The surface that the binder covers on this target, a nuclear transport factor 2 family protein from a Flavobacteriales bacterium, combines one helical stretch with several loops. Its character is mixed: arginines supply positive charge, an aspartate supplies negative charge, and tryptophan, phenylalanine and leucine offer greasy patches between them. The binder is a small protein of 71 residues that meets this surface mostly with its second helix and the loop that follows. Every structure here, and every effect on binding, is computed by a structure prediction model scoring the interface; nothing is measured.

Target sequence: MSRLLVSVLLLLPCVAAAQDPEAVVRKLFADFWNGAEVGSVEELMAPATMAHTPFLGEEGRTINPGQARAWRVRMAAQMPDLHYTLDSLWTSGDTVLVRGMAAFTHDRAVDTPWGRAFPTGERVEYPVDMAFRMESGKVQEFWDRGDGTTLRRELGLR

Starting binder sequence: MVTIEAKNFDELREKIKEALKEELPDGSDEEIERELGRIMWQAMFKEFDEDGGPLTFDVDIKNKTITRIIN

Modelled complex:
């Protein structure tokens, strides 16, 4: 009794392929930042993400998802209605570029690179300019490219 | 440079505020709070373990920087 083994070649692509970089960045803003879904950040960020925040005097620092979660929780304590609106999002090579606006009501003291801003009760709006280098469907490196001028002025800081 | 040990973010803030008052004995409350904000902004991503021991930091009060010390 002789049977030929017929190998069926599966032509379906592997669905385990890396997530679309622009979709990941949209989820980072929609779920993690705007939606306070802090428990899923490990799906969006690499275990050792290089963060560039030139306003803080801490240039080129590695952070992990737990540190990002801590930061998010603390920002929400100072700016509970902080909301990011993405105006444009596009890809250049491995990098996703974002421009948009952030807004919140300044009803609590806010710690900033320029000092503590005492509450004014005013609505604060400022531009967002960020870049995210993507690797294997996760944020591997990011830059806050804003100069902070509008935010500083809106907070009444010199 | 002062070494500060704190269990949570609020305790860290209060201890840094006390150190700032010592560095700026003639500073107004507003000036102290302003300078505190410059240091606390850098600490916003420091993790504290609710069930763990306190964390230790080196704080440069003059230059307004903070670094975690890992023993």
């Amino acid at each position: 009794m002789s049977r030929l083994l017929v190998s069926v070649l599966l032509l379906l692509p592997c669905v385990a392929a890396a997530q679309d970089p622009e979709a990941v960045v949209r989820k980072l803003f929609a779920d993690f930042w705007n939606g306070a879904e802090v428990g899923s950040v490990e799906e969006l960020m690499a275990p050792a993400t290089m963060a560039h925040t030139p306003f803080l005097g801490e240039e080129g620092r590695t952070i992990n998802p737990g540190q990002a979660r801590a930061w998010r929780v603390r920002m929400a304590a100072q700016m509970p209605d902080l909301h990011y609106t993405l105006d444009s999002l596009w890809t250049s090579g491995d990098t996703v570029l974002v421009r948009g606006m952030a807004a919140f009501t300044h009803d609590r003291a806010v710690d900033t690179p320029w000092g503590r801003a005492f509450p004014t009760g005013e609505r604060v709006e400022y531009p967002v300019d960020m870049a995210f280098r993507m690797e294997s469907g996760k944020v591997q490196e990011f830059w806050d490219r804003g100069d902070g001028t509008t935010l500083r002025r809106e907070l009444g800081l010199r | 440079m002062v070494t500060i040990e704190a269990k949570n973010f609020d305790e860290l803030r209060e201890k840094i505020k006390e150190a700032l008052k010592e560095e700026l004995p003639d500073g107004s409350d507003e000036e102290i709070e302003r300078e505190l904000g410059r240091i606390m902004w850098q600490a916003m991503f420091k993790e504290f373990d609710e069930d763990g021991g306190p964390l230790t930091f080196d704080v440069d009060i003059k230059n307004k920087t903070i670094t975690r010390i890992i023993n």

On the target, the helical part of the site includes Gln67, Trp71, Arg74 and Met75. The loops contribute Leu56 and Ile63 on one side, and the run from Asp111 to Phe118 on the other. In the starting binder, Trp41 and Met44 of helix 2 sit near the middle of the contact. Phe45 and Glu47 follow in the loop, while Glu33 and Arg38 reach the target's Phe118 and Trp114. Phe9, from helix 1, rests on the target's Arg74. This starting binder is the first reference.

It is through p.Gln42Glu/p.Phe45Glu that the binder is modified, and its affinity for the target is predicted to fall. In the reference, Phe45 lies in the loop after helix 2 and covers the target's Arg61, Gln67 and Trp71, while Gln42, at the end of the helix, makes only slight contact with Leu56, Arg61 and Arg116's side of the site is out of its reach. The model finds no reliable placement for the candidate, so its new contacts cannot be read. A likely reason is that a charged glutamate is a poor replacement for an aromatic ring against Trp71, though the two substitutions are not separated. The reference is unchanged.

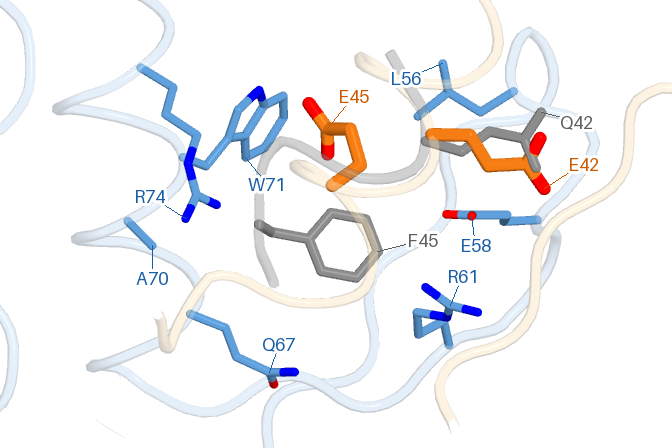
p.Gln42Glu/p.Phe45Glu, with the old side chains in gray, the new ones in orange and the target's residues, among them Arg61, Gln67 and Trp71, in blue. The close-ups each come from a single predicted structure, whose polar contacts are dashed; the text goes by what most predictions agree on, which may be fewer bonds.

Mutant p.Arg34His/p.Glu47Asp; the target binding is predicted to be enhanced. Arg34, on helix 2, only grazes the target's Trp114, Gly115 and Arg116. His34 sits against Gly115, and its backbone hydrogen-bonds with the backbone of Arg116. In the loop, Asp47 keeps the contacts that Glu47 has with the target's Gly66 and Gln67. One plausible factor is that histidine carries less positive charge than arginine beside the target's Arg116, but the pair is tested together and the gain cannot be assigned to either member. Both substitutions are carried forward, and this candidate becomes the reference.

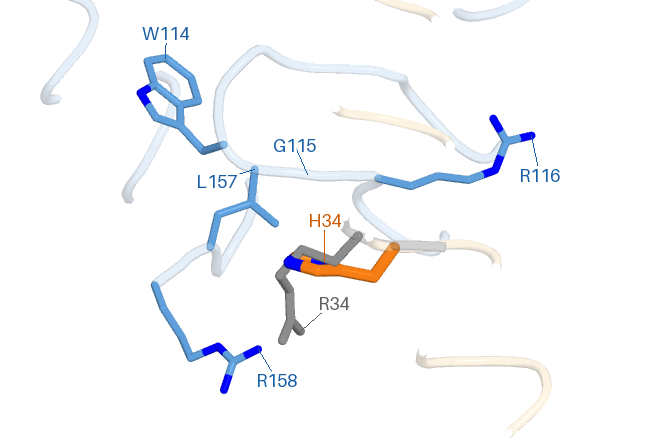
p.Arg34His beside the target's Trp114, Gly115 and Arg116.

So, the p.Lys46Ala candidate versus the reference: they are predicted to bind about the same. Lys46, in the loop, has its positive charge close to the target's Arg61, while its backbone hydrogen-bonds to Arg74. Ala46 loses that bond and keeps only a light touch on Ala70. The binder also shifts: Arg13, His34 and Arg38 gain contacts with Arg116, Trp114 and Phe55, whereas Glu30 and Glu33 lose theirs with Phe118 and Arg116. The even result probably reflects gains and losses that offset each other, including relief from two like charges. The substitution is not kept.

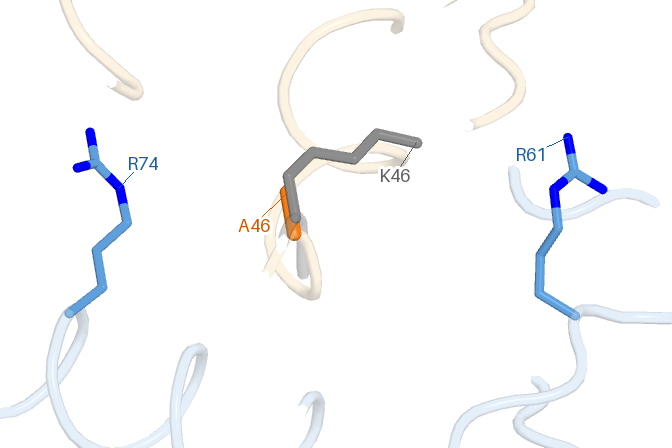
p.Lys46Ala near the target's Arg61 and Arg74.

Should p.Trp41Pro/p.Phe45Pro be adopted, the target is expected to be held far more weakly. Trp41, on helix 2, covers the target's Leu56, Asp111, Thr112 and Pro113, and Phe45 covers Ile63 and Trp71. Both prolines remove an aromatic side chain, and the model no longer settles on a way of docking the binder. Proline also fits badly within a helix, which probably adds to the damage at position 41. How much each substitution costs remains unknown. The reference stays in place.

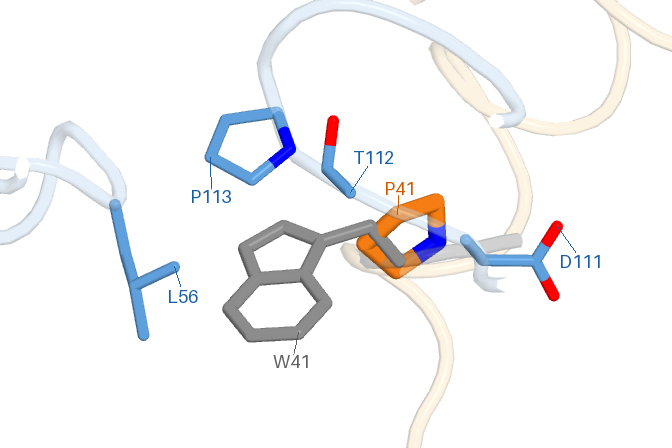
p.Trp41Pro over the target's Leu56, Asp111, Thr112 and Pro113.

The p.Glu33His candidate is set against the reference, and its predicted binding to the target is found to be far inferior. Glu33, on helix 2, forms a salt bridge with the target's Arg116 and also lies against Phe118. With His33 the docked position becomes uncertain, so no replacement contacts can be described. The simplest inference is that histidine cannot supply the negative charge that pairs with Arg116. Glu33 is retained.

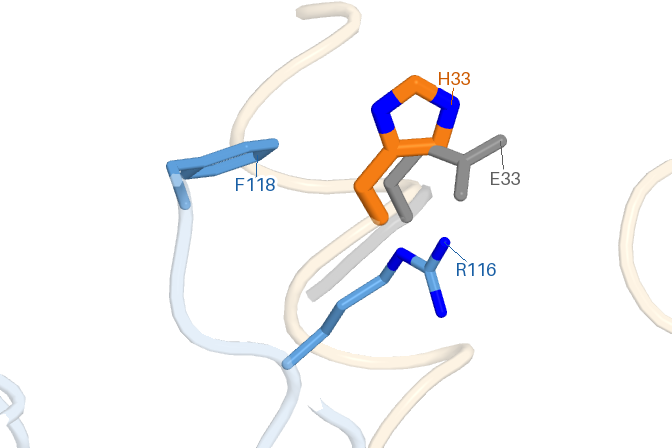
p.Glu33His facing the target's Arg116 and Phe118.

It is through p.Gly37Pro/p.Met40Asp that the binder is modified, and its affinity for the target is predicted to fall. Gly37 and Met40 are both on helix 2. In the reference, Gly37 lightly touches the target's Asp111, Thr112, Gly115 and Arg116, and Met40 touches Asp111. In the candidate the binder docks differently: Pro37 lies against Trp90 and Leu97, away from the original site, and Asp40 has no lasting contact. Proline's poor fit in a helix and an aspartate's repulsion from Asp111 could both contribute, but the pair does not tell them apart. The reference is kept.

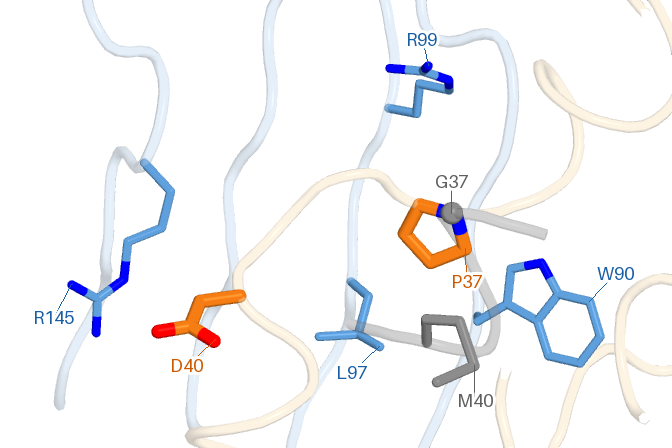
p.Gly37Pro/p.Met40Asp in the candidate's pose, with the target's Trp90 and Leu97 among the residues drawn.

Mutant p.Phe9Leu; the target binding is predicted to be preserved, with little to choose between the two. Phe9, on helix 1, rests on the target's Arg74, and Leu9 does the same. Elsewhere, Met44 gains a backbone-to-backbone hydrogen bond with Trp71, and Phe45 gains contact with Gln67. Leucine is smaller than phenylalanine and not aromatic, but it is still hydrophobic, which is probably enough for this spot. As there is no clear gain, Phe9 remains in the reference.

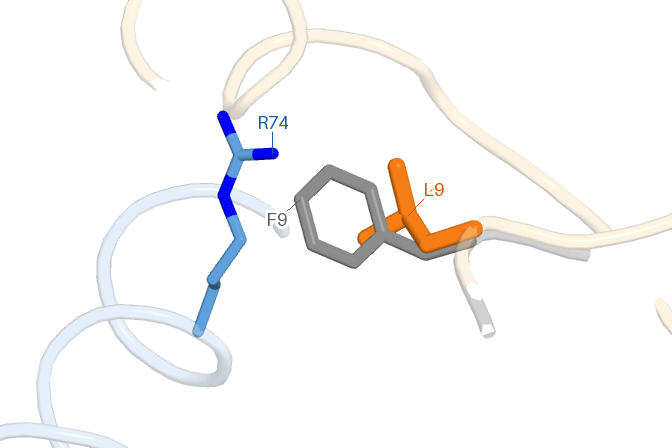
p.Phe9Leu against the target's Arg74.

So, the p.Ala43Asp candidate versus the reference: the candidate is predicted to bind more weakly. Ala43 is near the end of helix 2, where its backbone hydrogen-bonds to the target's Arg74. Asp43 retains only a faint contact with Arg74, and the backbone bond from Lys46 to that same arginine is lost too. Lys46 turns instead to Arg61 and Gln67, and Asp49 gains contact with Gly66. An acid near an arginine might look favorable, but here no salt bridge forms, and the lost hydrogen bonds are the likelier explanation. Ala43 stays.

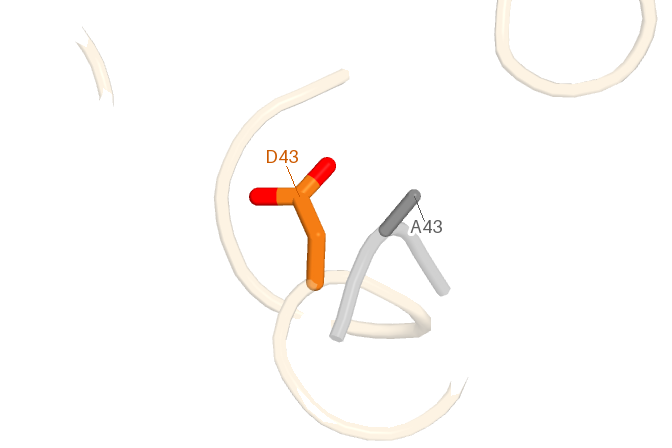
p.Ala43Asp, with no target residue close enough to the side chain to be drawn.

Should p.Glu33Leu/p.His34Asp be adopted, the target is expected to be held far more weakly. These neighbors on helix 2 both work on the target's loop: Glu33 through its salt bridge with Arg116 and its contact with Phe118, His34 through Gly115 and a backbone pairing with Arg116. The candidate has no dependable docked position. Leu33 could still suit Phe118 but cannot pair with Arg116's charge, which is a probable cause. The share due to Asp34 is unresolved. Neither substitution is taken up.

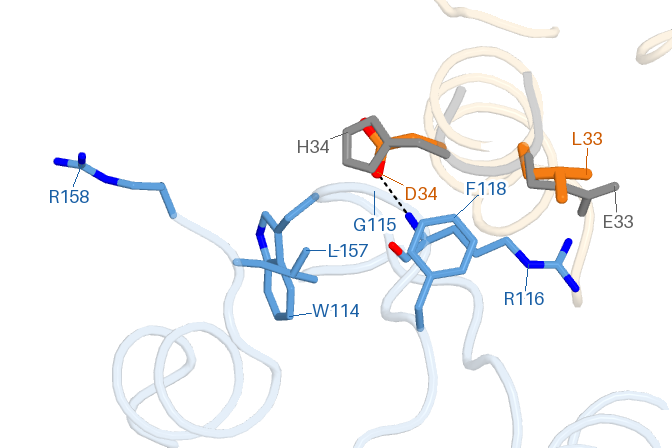
p.Glu33Leu/p.His34Asp near the target's Gly115, Arg116 and Phe118.

The p.Phe9Asn/p.Trp41Tyr candidate is set against the reference, and its predicted binding to the target is found to be inferior. The listed contacts barely change: Asn9 still lies on the target's Arg74, and Tyr41 covers the same Leu56, Asp111, Thr112 and Pro113 as Trp41. The contacts therefore do not explain the loss. A polar asparagine in place of a hydrophobic ring is one possible cause, but this pair alone cannot show which substitution is responsible. The reference keeps Phe9 and Trp41.

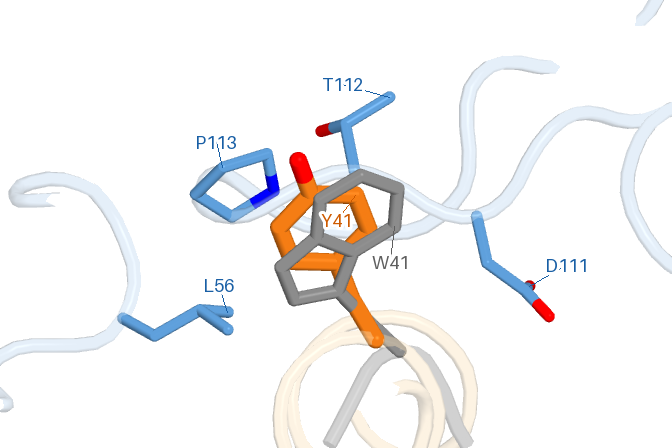
p.Trp41Tyr, from the paired candidate, at the target's Leu56, Asp111, Thr112 and Pro113.

It is through p.Arg38Leu that the binder is modified, and its affinity for the target is predicted to fall sharply. Arg38, on helix 2, lies against the target's Trp114. Once it is leucine, the model offers no trustworthy pose. Leucine is hydrophobic but shorter and uncharged, so the likely loss is arginine's long, charged side chain against the tryptophan. Arg38 is retained.

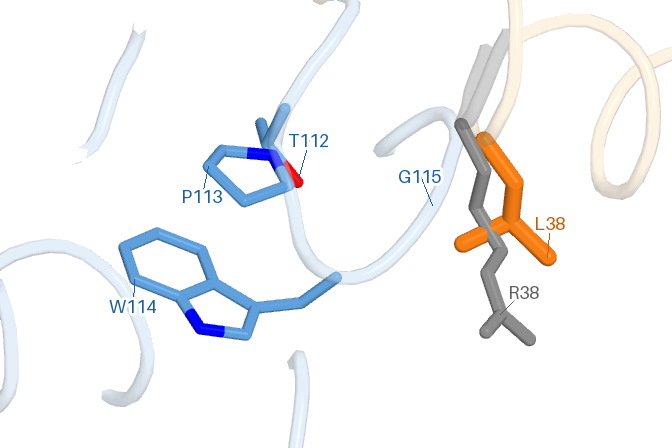
p.Arg38Leu beside the target's Trp114 and its neighbors Pro113 and Gly115.

Mutant p.Glu30Ile/p.His34Gln; the target binding is predicted to be diminished. Glu30, toward the start of helix 2, touches the target's Phe118, and Ile30 loses that contact. Gln34 only brushes Trp114, Gly115 and Arg116, without the firm contact and backbone pairing seen with His34. Further along, the backbone bonds from Ala43 and Lys46 to Arg74 disappear, as does Met44's contact with Trp71. The weaker hold at both altered positions probably matters, but the individual costs are not known. The reference does not change.

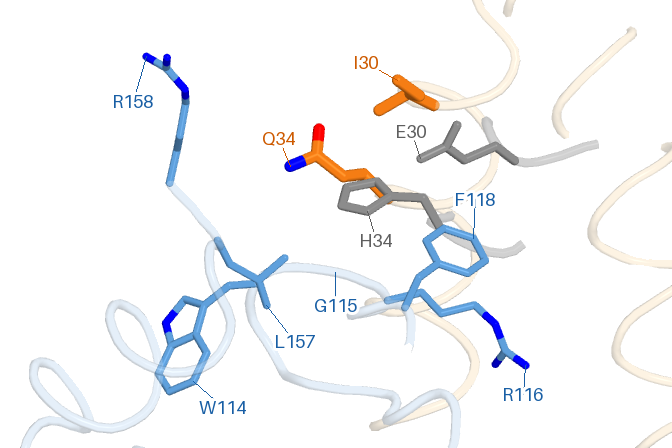
p.Glu30Ile/p.His34Gln near the target's Phe118, Gly115 and Arg116.

So, the p.Gly37Lys/p.Trp41Gln candidate versus the reference: the candidate is predicted to bind far more weakly. Gly37 makes light contact around the target's Asp111 and Arg116, while Trp41 covers Leu56, Asp111, Thr112 and Pro113. The candidate's position on the target is not defined. Gln41 lacks an aromatic ring, and Lys37 brings a positive charge near Arg116; either could hurt, and the test does not separate them. Gly37 and Trp41 remain.

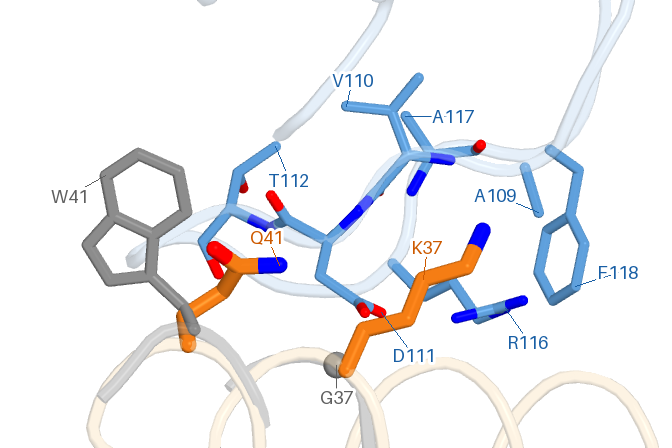
p.Gly37Lys/p.Trp41Gln near the target's Asp111, Thr112 and Arg116.

Should p.Glu33Trp be adopted, the target is expected to be held far more weakly. Glu33 again gives up its salt bridge with the target's Arg116 and its contact with Phe118, and the model reaches no firm answer on where the binder sits. Tryptophan offers a large aromatic surface that might have suited Phe118, but it has no negative charge for Arg116, which is the probable problem. Glu33 stays in the reference.

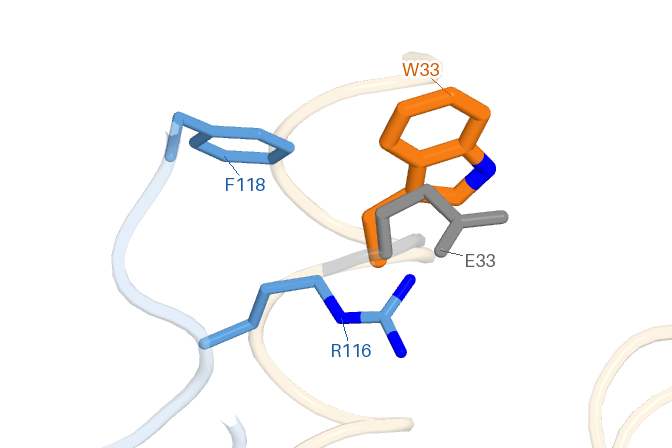
p.Glu33Trp facing the target's Arg116 and Phe118.

The p.Met40Leu candidate is set against the reference, and its predicted binding to the target is found to be far inferior. Met40, on helix 2, makes only slight contact with the target's Asp111, and leucine is also hydrophobic and of similar size. Even so, the candidate is left without a convincing pose. The contacts do not account for so large a loss. Met40 is retained.

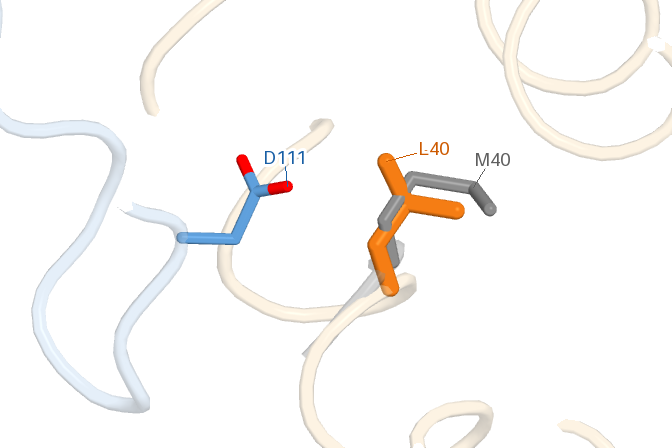
p.Met40Leu near the target's Asp111.

It is through p.Trp41Tyr that the binder is modified, and its affinity for the target is predicted to rise sharply. Tyr41 keeps the contacts with the target's Asp111, Thr112 and Pro113 and exchanges Leu56 for Phe55. Phe45 gains Glu59, Gly60 and Gln67, although Ala43's backbone bond to Arg74 and Met44's contact with Trp71 are lost. Tyrosine is smaller than tryptophan but still aromatic, and it adds a polar hydroxyl, which plausibly suits this mixed surface. The result also clarifies the earlier pair: since Tyr41 alone is favorable, Asn9 appears to be what costs that candidate its binding. The substitution is adopted.

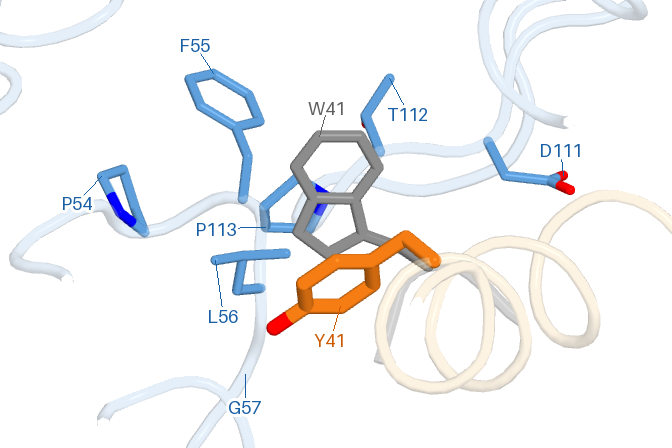
p.Trp41Tyr among the target's Phe55, Leu56, Asp111, Thr112 and Pro113.

The best design overall is therefore the starting binder with p.Arg34His/p.Trp41Tyr/p.Glu47Asp, and it is predicted to bind far more tightly than the start.

Final binder sequence: MVTIEAKNFDELREKIKEALKEELPDGSDEEIEHELGRIMYQAMFKDFDEDGGPLTFDVDIKNKTITRIIN

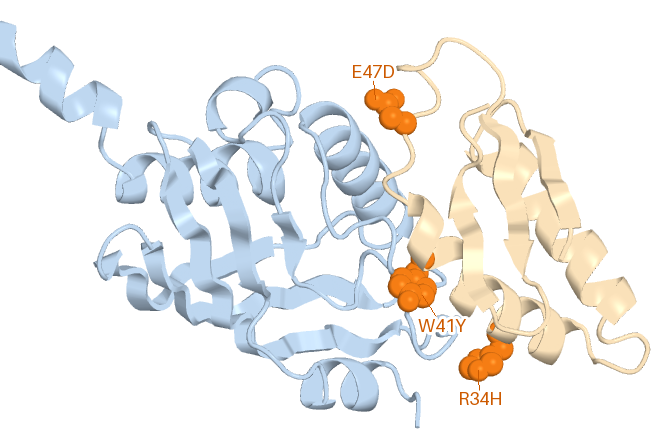
The whole final complex, with the target in pale blue, the binder in pale orange and the side chains that differ from the start as orange spheres.

What this target wants, as far as the predictions go, is a binder whose second helix and following loop match a surface of alternating charge and grease. Position 33 favors a glutamate facing the target's Arg116; histidine and tryptophan each fail there alone, and leucine fails in a pair. Position 38 favors arginine against Trp114 over leucine. Position 41 needs an aromatic side chain, with tyrosine preferred to tryptophan; glutamine and proline appear only in failing pairs. Phe45 gathers many contacts around Ile63 and Trp71, so an aromatic there looks wise, although its glutamate and proline replacements are never tested alone.

Position 9 accepts phenylalanine or leucine over Arg74, but asparagine seems costly. Position 34 does well as histidine and position 47 as aspartate, with the credit still shared between them. Position 43 favors a small alanine over aspartate. Met40 is best left alone, for reasons the contacts do not reveal. Lys46 can become alanine at little predicted cost, but that is tested before Tyr41 arrives; in the final model Lys46 forms a salt bridge with the target's Glu59, so the tolerance may not carry over. The predictions favor avoiding the loss of negative charge opposite Arg116, and they advise caution with proline in helix 2 and with changes at Gly37, which are tried only in combination.